# Reshaping a minibinder against YybR

An arginine sits in the middle of a lysine-arginine-arginine loop on the putative HTH-type transcriptional regulator YybR, offering a binder both a positive charge and a long flank to lean on. Our minibinder has three helices and 77 residues.

Target: MGELHENLREIVDCGLPTALDVIGDKWSFLVLRACYNGFLHFEDFQAQLGIARNILSSRLTKLVDAGILERQPCESDKRRIEYRLTRKGLDLLPAMVALRQWGEKYGGPVLPNPVLVDKQSGQPLAPVVMRSADGRELDYEDLDWAERSDLGLPPSDREGCC

Starting binder: SEEEEMAFNVAFGYAEAALGILENDAGKYDKEDLREMREAIQELLDEFEDMEDSEDTRAFRAVAQKAYDLATELIAQ

Modelled complex:
């Protein structure tokens, strides 16, 4: 990815701002982490995070409204309601793992526990990496930007979304 | 007490989630399901009726009552 042009007004990029609208605050991020760890209920999120009830309620509602979580009455206990990850929510997991790996690498001398492993092999995950369409692992120097027209893609039809 | 606070957290969580379902996903449930939810909400309102007044208990009662009323309206349709 050489250098980004300093004239940022020419860039149409709604993807990252859209993601940040959903997960760009501490509590939304930590609620999602608890969901990936298998917690399903309001009181469990509260106990794990030490979060005020009104803030937790607001963040759960935001995640449901964004389609990341859904509310589902519990089959085994009809007086309990579960917050379950949707496919859209599960698709955020690679980004979350990459952030966790970055934090573990640069976060000081404390060794993380527990360790996320491949269930089949029992081994820690390889680093999350960028890959070419041909499967080659890519680094920063291998990236560049191209105009949509040069790639034969439809022109952008969203103006100034960021 | 610690047991009383945990029971209240469960009740608070149920009322909030139930209201969310009733507002946004009620069409996924038949009237018997809605009646069961309304009954559960009423039981929680009764269980915590005598709890000392606080910001949290007022919020709980408001959410639970709203959920009860909405369930009632949906059942009548």
């Amino acid at each position: 990815m050489g250098e980004l042009h300093e004239n940022l007004r020419e860039i149409v990029d709604c993807g990252l701002p859209t993601a940040l609208d959903v997960i760009g605050d501490k509590w939304s991020f930590l609620v999602l982490r608890a969901c990936y760890n298998g917690f399903l209920h309001f009181e469990d999120f509260q106990a794990q995070l030490g979060i005020a009830r009104n803030i937790l309620s607001s963040r759960l509602t935001k995640l449901v409204d964004a389609g990341i979580l859904e509310r589902q009455p519990c089959e085994s206990d009809k007086r309990r309601i579960e917050y379950r990850l949707t496919r859209k929510g599960l698709d955020l997991l690679p980004a979350m793992v990459a952030l966790r790996q970055w934090g573990e690498k640069y976060g000081g001398p404390v060794l993380p526990n527990p360790v996320l492993v491949d269930k089949q092999s029992g081994q820690p995950l390889a680093p999350v990496v960028m890959r070419s369409a041909d499967g080659r692992e890519l680094d920063y120097e291998d990236l560049d930007w191209a105009e949509r027209s040069d790639l034969g893609l439809p022109p952008s039809d969203r103006e100034g979304c960021c | 007490s610690e047991e009383e606070e945990m029971a209240f957290n469960v009740a608070f969580g149920y009322a909030e989630a139930a209201l969310g379902i009733l507002e946004n996903d009620a069409g996924k449930y038949d009237k018997e399901d809605l009646r069961e939810m309304r009954e559960a909400i009423q039981e929680l309102l009764d269980e915590f009726e005598d709890m000392e007044d606080s910001e949290d208990t007022r919020a709980f009662r408001a959410v639970a009552q709203k959920a009860y009323d909405l369930a009632t309206e949906l059942i009548a349709q």

Every structure and every verdict on binding here comes from computation, not measurement.

That arginine is target R79, and the binder's second helix lies against it and its neighbour K78. The first helix runs from the target's helical residues F42, E43, Q46 and R53 to a strand surface formed by R71, P73, I81 and Y83. Each design modifies the incumbent, the best binder so far, and is judged against it.

## N9Q, A17K and E43Y

With N9Q, A17K and E43Y, the design ranks far lower than the start. Binder N9 originally hydrogen-bonds to target Q46 and R53, A17 rests on target I81 and Y83, and binder E43 grazes target R79. The variant has no reliable pose, but a long, charged lysine plausibly fits badly where a methyl group sat.

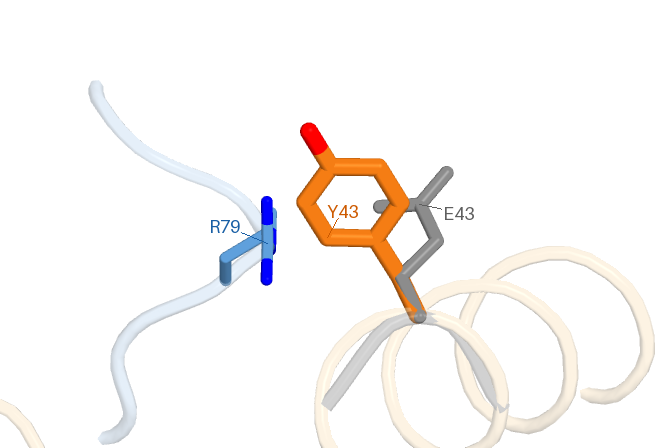
Binder E43Y near target R79, overlaid on the earlier pose, with the old side chain gray, the new one orange and the target blue. Dashes in these pictures mark polar contacts in a single prediction; the description keeps to bonds found in a majority of the models.

## A17D, L44Y and M51K

The combination of A17D, L44Y and M51K underperforms in silico. In the incumbent, L44 leans on target R79, while M51, in a loop, makes no lasting contact. The new contacts are uncertain. Aspartate at 17 may pay to shed water against target I81 and Y83, though its effect is not isolated.

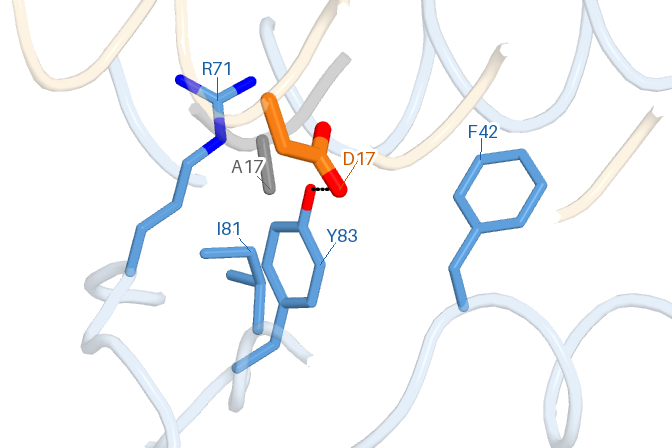
Binder A17D among target F42, R71, I81 and Y83.

## A17W and L44D

A17W with L44D makes the modelled interaction much weaker. Tryptophan probably overfills the alanine's place against target I81 and Y83. Aspartate at 44 complements target R79 in charge but lacks leucine's nonpolar surface, and no convincing pose emerges to show a salt bridge.

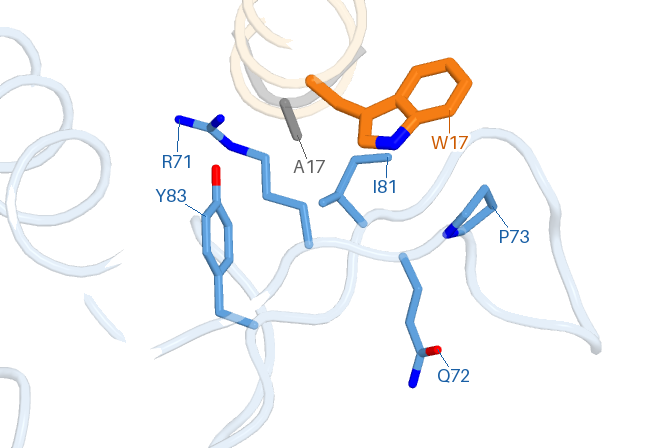
Binder A17W beside target R71, P73, I81 and Y83.

## I21V and E43I

Pairing I21V with E43I lowers the ranking. Binder I21 spans target R71, P73 and I81, and valine, a carbon smaller, may cover that patch less well. Isoleucine at binder 43 also removes a negative charge near target R79. Both readings are tentative, since the variant's placement is unclear.

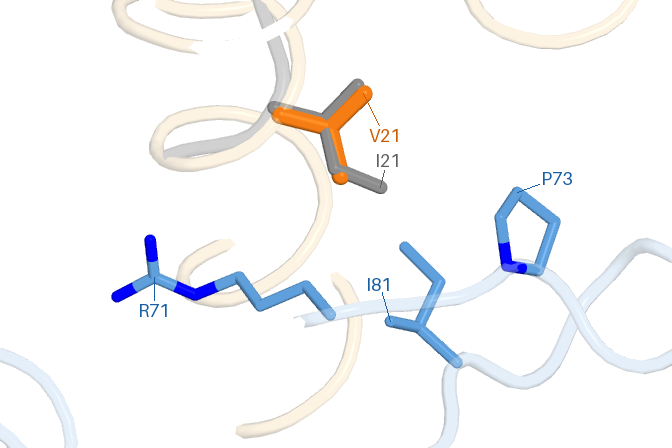
Binder I21V, overlaid on the earlier pose, with target R71, P73 and I81.

## V10T and E49A

V10T plus E49A is predicted to be very harmful. Binder V10 sits against target E43, whereas E49 lies in a loop with no consistent partner on the target. Threonine is nearly valine's shape, so the old contacts do not explain so large a drop, and there is no dependable new pose to consult.

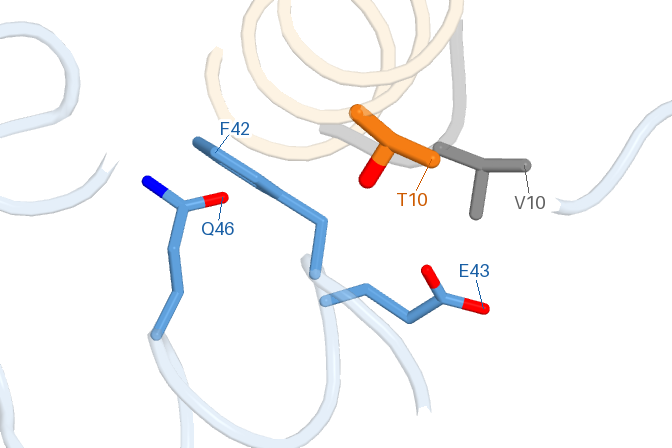
Binder V10T near target F42, E43 and Q46.

## I21L, Y29P and D56G

The design carrying I21L, Y29P and D56G ranks lower. All three alter contact residues: binder I21 and the loop residue Y29 meet target P73, and D56, on the third helix, forms a salt bridge with target R53. The new arrangement is unresolved, but glycine cannot keep that bridge, and proline gives up the aromatic ring.

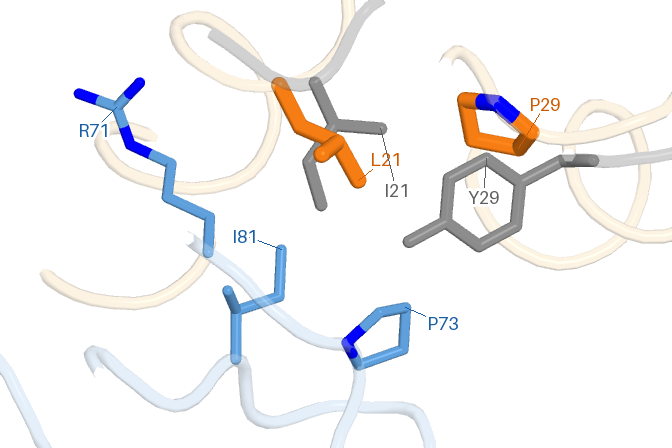
Binder I21L and Y29P with target R71, P73 and I81.

## A17Y and A40Y

Introducing A17Y and A40Y weakens the modelled interaction sharply. Binder A17 lies directly on target I81 and Y83, while A40 only brushes target R79. No clear pose results. Following lysine, aspartate and tryptophan, tyrosine adds to the suspicion that position 17 has little spare room.

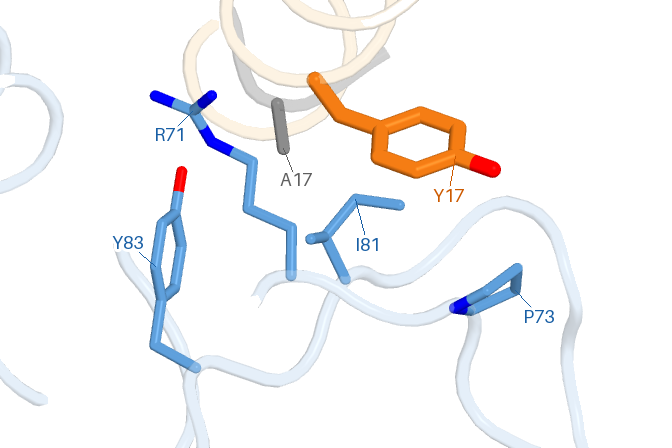
Binder A17Y facing target R71, P73, I81 and Y83.

## G13V and D56V

Together, G13V and D56V underperform badly in silico. Binder G13 skims target F42, and a glycine at such a spot can let a helix approach closely. Valine may hold it off, while the second change removes the charge that pairs with target R53. The model is too uncertain to separate these effects.

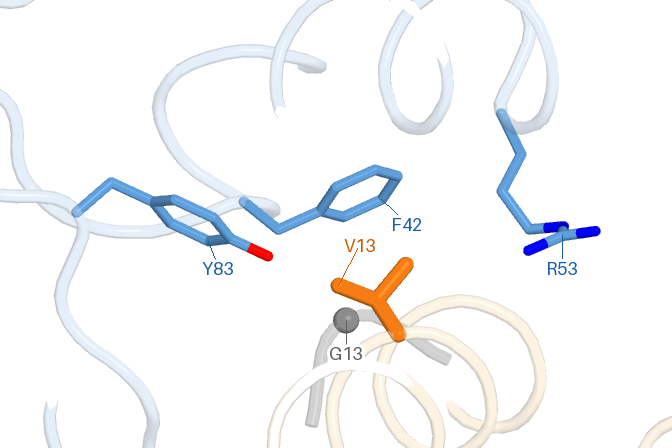
Binder G13V near target F42, R53 and Y83.

## F12L and I21L

F12L and I21L send the design far down the ranking. Binder F12 lays its ring against target F42 and R53, and I21 covers the patch around target P73. Leucine has isoleucine's volume but branches farther out, so shape could matter at 21, although no trustworthy pose confirms it.

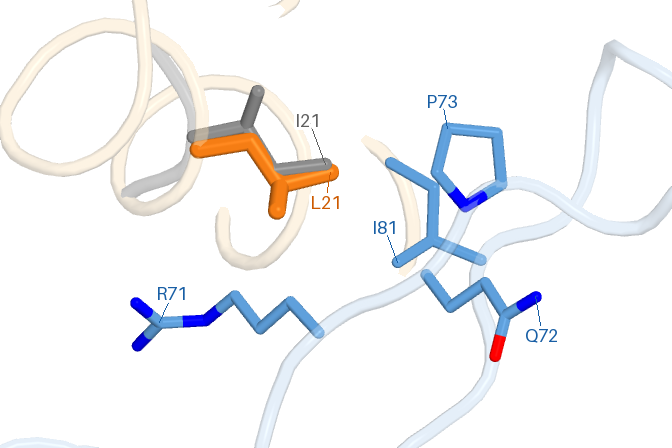
Binder I21L, overlaid on the earlier pose, beside target R71, Q72, P73 and I81.

## V10D and I21L

Combining V10D with I21L is predicted to do considerable harm. Aspartate puts a negative charge where valine touched target E43, so repulsion is a reasonable guess in the absence of a settled pose. I21L again appears in a losing design, though never alone. The starting binder remains the incumbent.

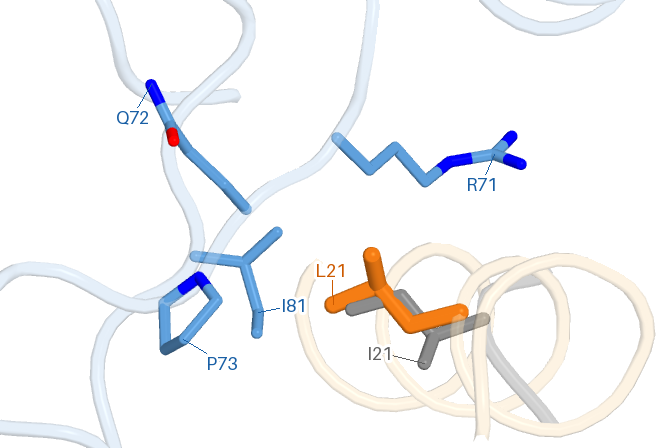
Binder I21L with target R71, Q72, P73 and I81.

## V10T and L44Y

With V10T and L44Y, the design outperforms the incumbent by a wide margin in silico, and both changes carry forward. Binder T10 rests on target E43 as valine did. Y44 keeps leucine's contact with target R79 and adds a hydrogen bond to its backbone, while binder A40 now settles against the same arginine.

Tyrosine's ring and hydroxyl seem well suited to holding both side chain and backbone of this loop, but neither change is tested alone. Each appeared earlier in a losing design, so a poor combination need not condemn all its members.

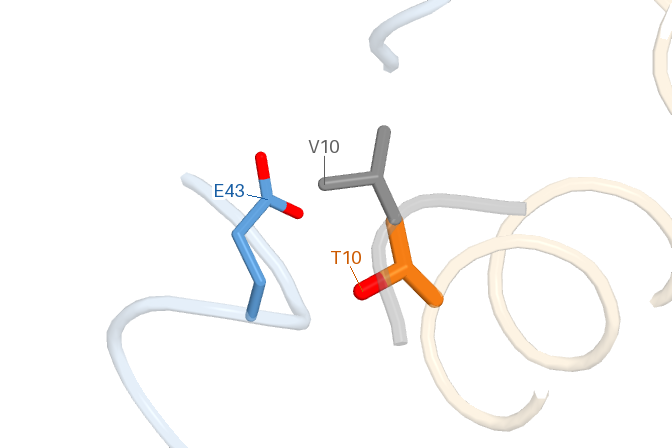
Binder V10T against target E43.

## I21M and E47L

I21M with E47L ranks below the new incumbent. Methionine still reaches target R71, P73 and I81, but leucine at 47 gives up a salt bridge to target R79. Binder Y14 also loses its hydrogen bond to the backbone of target K78. A looser hold on the loop probably outweighs the gains, which include a hydrogen bond from binder T10 to target E43.

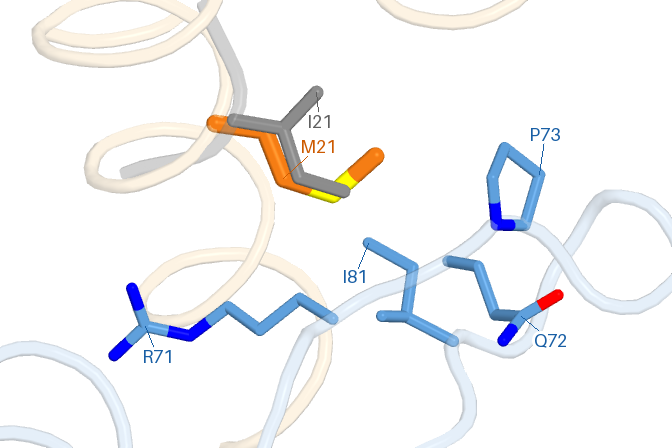
Binder I21M beside target R71, Q72, P73 and I81.

## F12W and I21W

After F12W and I21W, the modelled interaction is far weaker. The incumbent's F12 lies along target R53, and its I21 fits against target R71, P73 and I81. The variant cannot be placed with confidence; a bulky indole may be too much for either site.

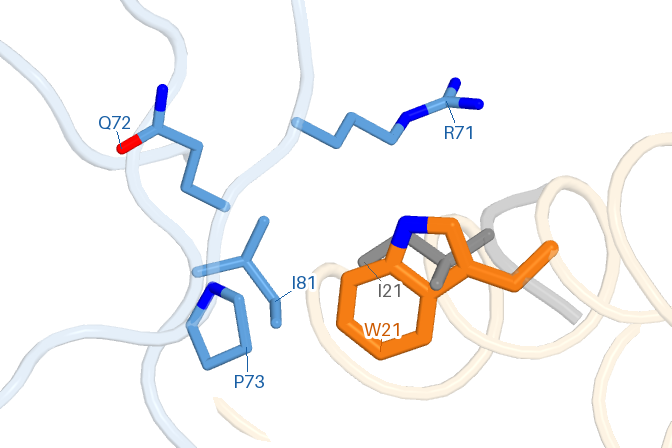
Binder I21W near target R71, Q72, P73 and I81.

## F12L, A17G and A40L

As a set, F12L, A17G and A40L are predicted to be harmless but no improvement, so the incumbent stays. Binder L12 touches target F42 as well as R53, and L40 reaches target K78 as well as R79. G17, however, keeps only glancing contact with target I81 and Y83, and binder Y14 loses its bond to the target backbone. Gains and losses may cancel.

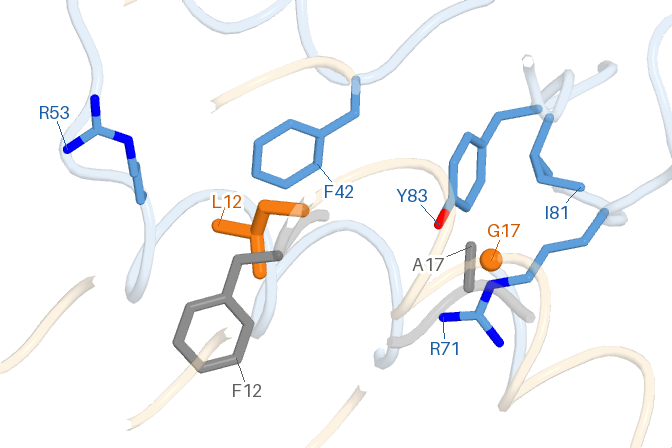
Binder A17G and F12L with target F42, R53, R71, I81 and Y83.

## G13Y and E36Y

The G13Y and E36Y design ranks much lower. In the incumbent, G13 and E36 make only faint contact with target F42 and K78, respectively. There is no credible new pose, but as with valine, a side chain at 13 may obstruct the helix's approach. Sparse contact need not mean free space.

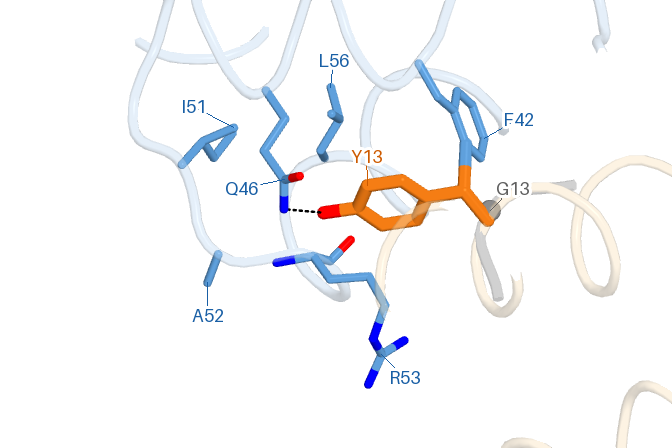
Binder G13Y among target F42, Q46, I51, A52, R53 and L56.

## T10H, F12D and E39Q

T10H, F12D and E39Q jointly underperform in silico. Binder H10 touches target R80 in addition to E43, and D12 trades ring packing for a salt bridge with target R53. Meanwhile Q39 drops the glutamate's salt bridge to target K78, binder Y14 loses its backbone bond there, and binder A40 leaves target R79. New contacts on the first helix apparently fail to repay these losses at the loop.

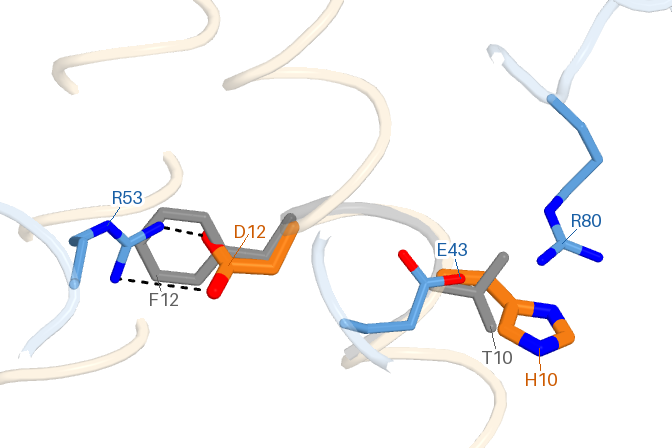
Binder T10H and F12D with target E43, R53 and R80, the old binder overlaid on the new pose.

## N9Y, F12Y and E47K

N9Y, F12Y and E47K leave the ranking about level and are not kept. Binder Y9 adds target F42 and E43 to its contacts with Q46 and R53, while Y12 touches F42 and hydrogen-bonds to R53. Reversing the charge at 47 breaks its bridge to target R79, though binder E39 picks one up, and binder Y14's backbone bond disappears. Broader aromatic contact may just offset the disturbance at the loop.

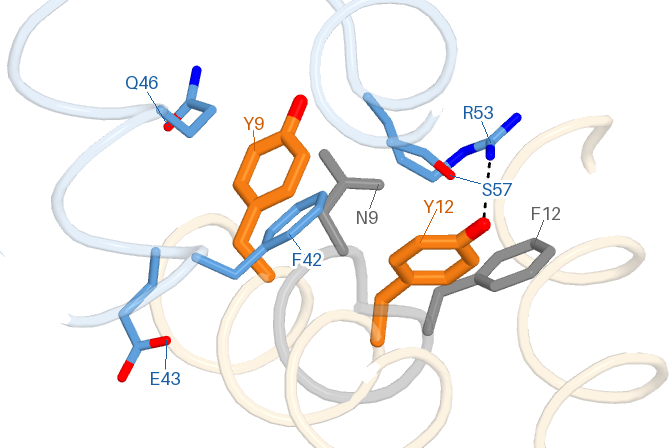
Binder N9Y and F12Y against target F42, E43, Q46, R53 and S57.

## M6K, A26S and E39D

With M6K, A26S and E39D, the modelled interaction gets stronger, and this design becomes the incumbent. Binder M6 had no stable contact in the previous incumbent, whereas K6 lies against target E43 and forms a salt bridge with target D44. Position 26 stays out of contact, and the shorter D39 lets go of target K78. Matching lysine to the acidic patch is the likeliest benefit, although the changes are not separated.

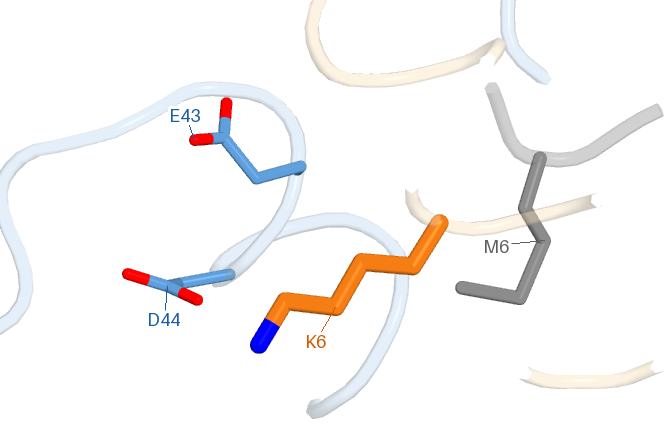
Binder M6K beside target E43 and D44.

## T10H and A17Y

Adding T10H and A17Y is predicted to be strongly harmful. They replace the threonine on target E43 and the alanine on target I81 and Y83, leaving the pose in doubt. Histidine at 10 was accommodated in an earlier model, so crowding at 17 is the more plausible cause.

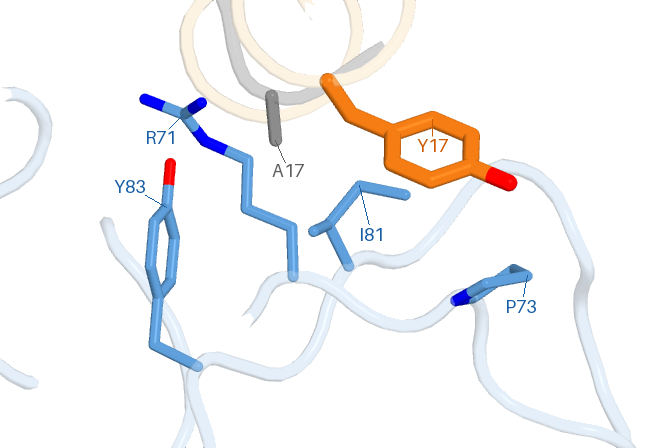
Binder A17Y near target R71, P73, I81 and Y83.

## The resulting binder

The best design carries M6K, V10T, A26S, E39D and L44Y. It ranks far above the start, and its interface is predicted with confidence.

Final binder: SEEEEKAFNTAFGYAEAALGILENDSGKYDKEDLREMRDAIQEYLDEFEDMEDSEDTRAFRAVAQKAYDLATELIAQ

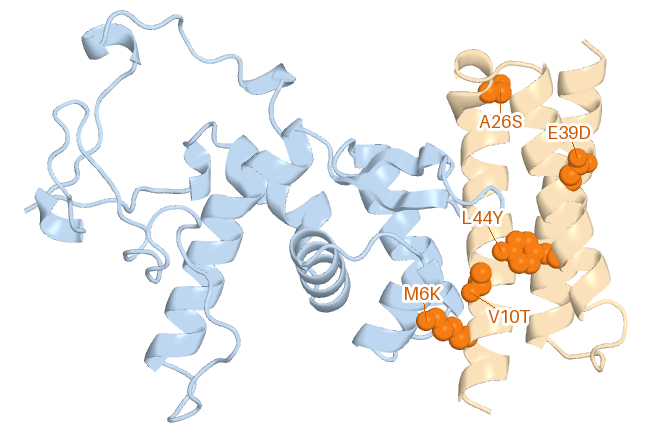
The final complex, with the target pale blue, the binder pale orange and side chains that differ from the start as orange spheres.

## What YybR wants from a binder

The predictions favor a firm hold on the target's basic loop. Binder tyrosines at 14 and 44 lie against it and hydrogen-bond to the backbone of K78 and R79, respectively. Around them, binder E36 pairs with target K78, and binder E43 and E47 with target R79. No design that removes one of those glutamates ranks higher.

Along the first helix, they favor lysine at 6 by target E43 and D44, and a compact, uncharged residue such as threonine at 10. Target R53 is enclosed by binder F8, N9 and F12, with E5 and D56 supplying opposite charge. Position 12 has some latitude, since leucine and tyrosine both occur in designs that hold their rank.

Elsewhere the models prefer glycine at binder 13, alanine at 17 and isoleucine at 21. Every design that enlarges 13 or 17, or replaces I21, ranks lower, although always with other changes present. On that evidence, avoid bulk at 13, bulk or charge at 17, a different shape at 21, and an acid facing target E43.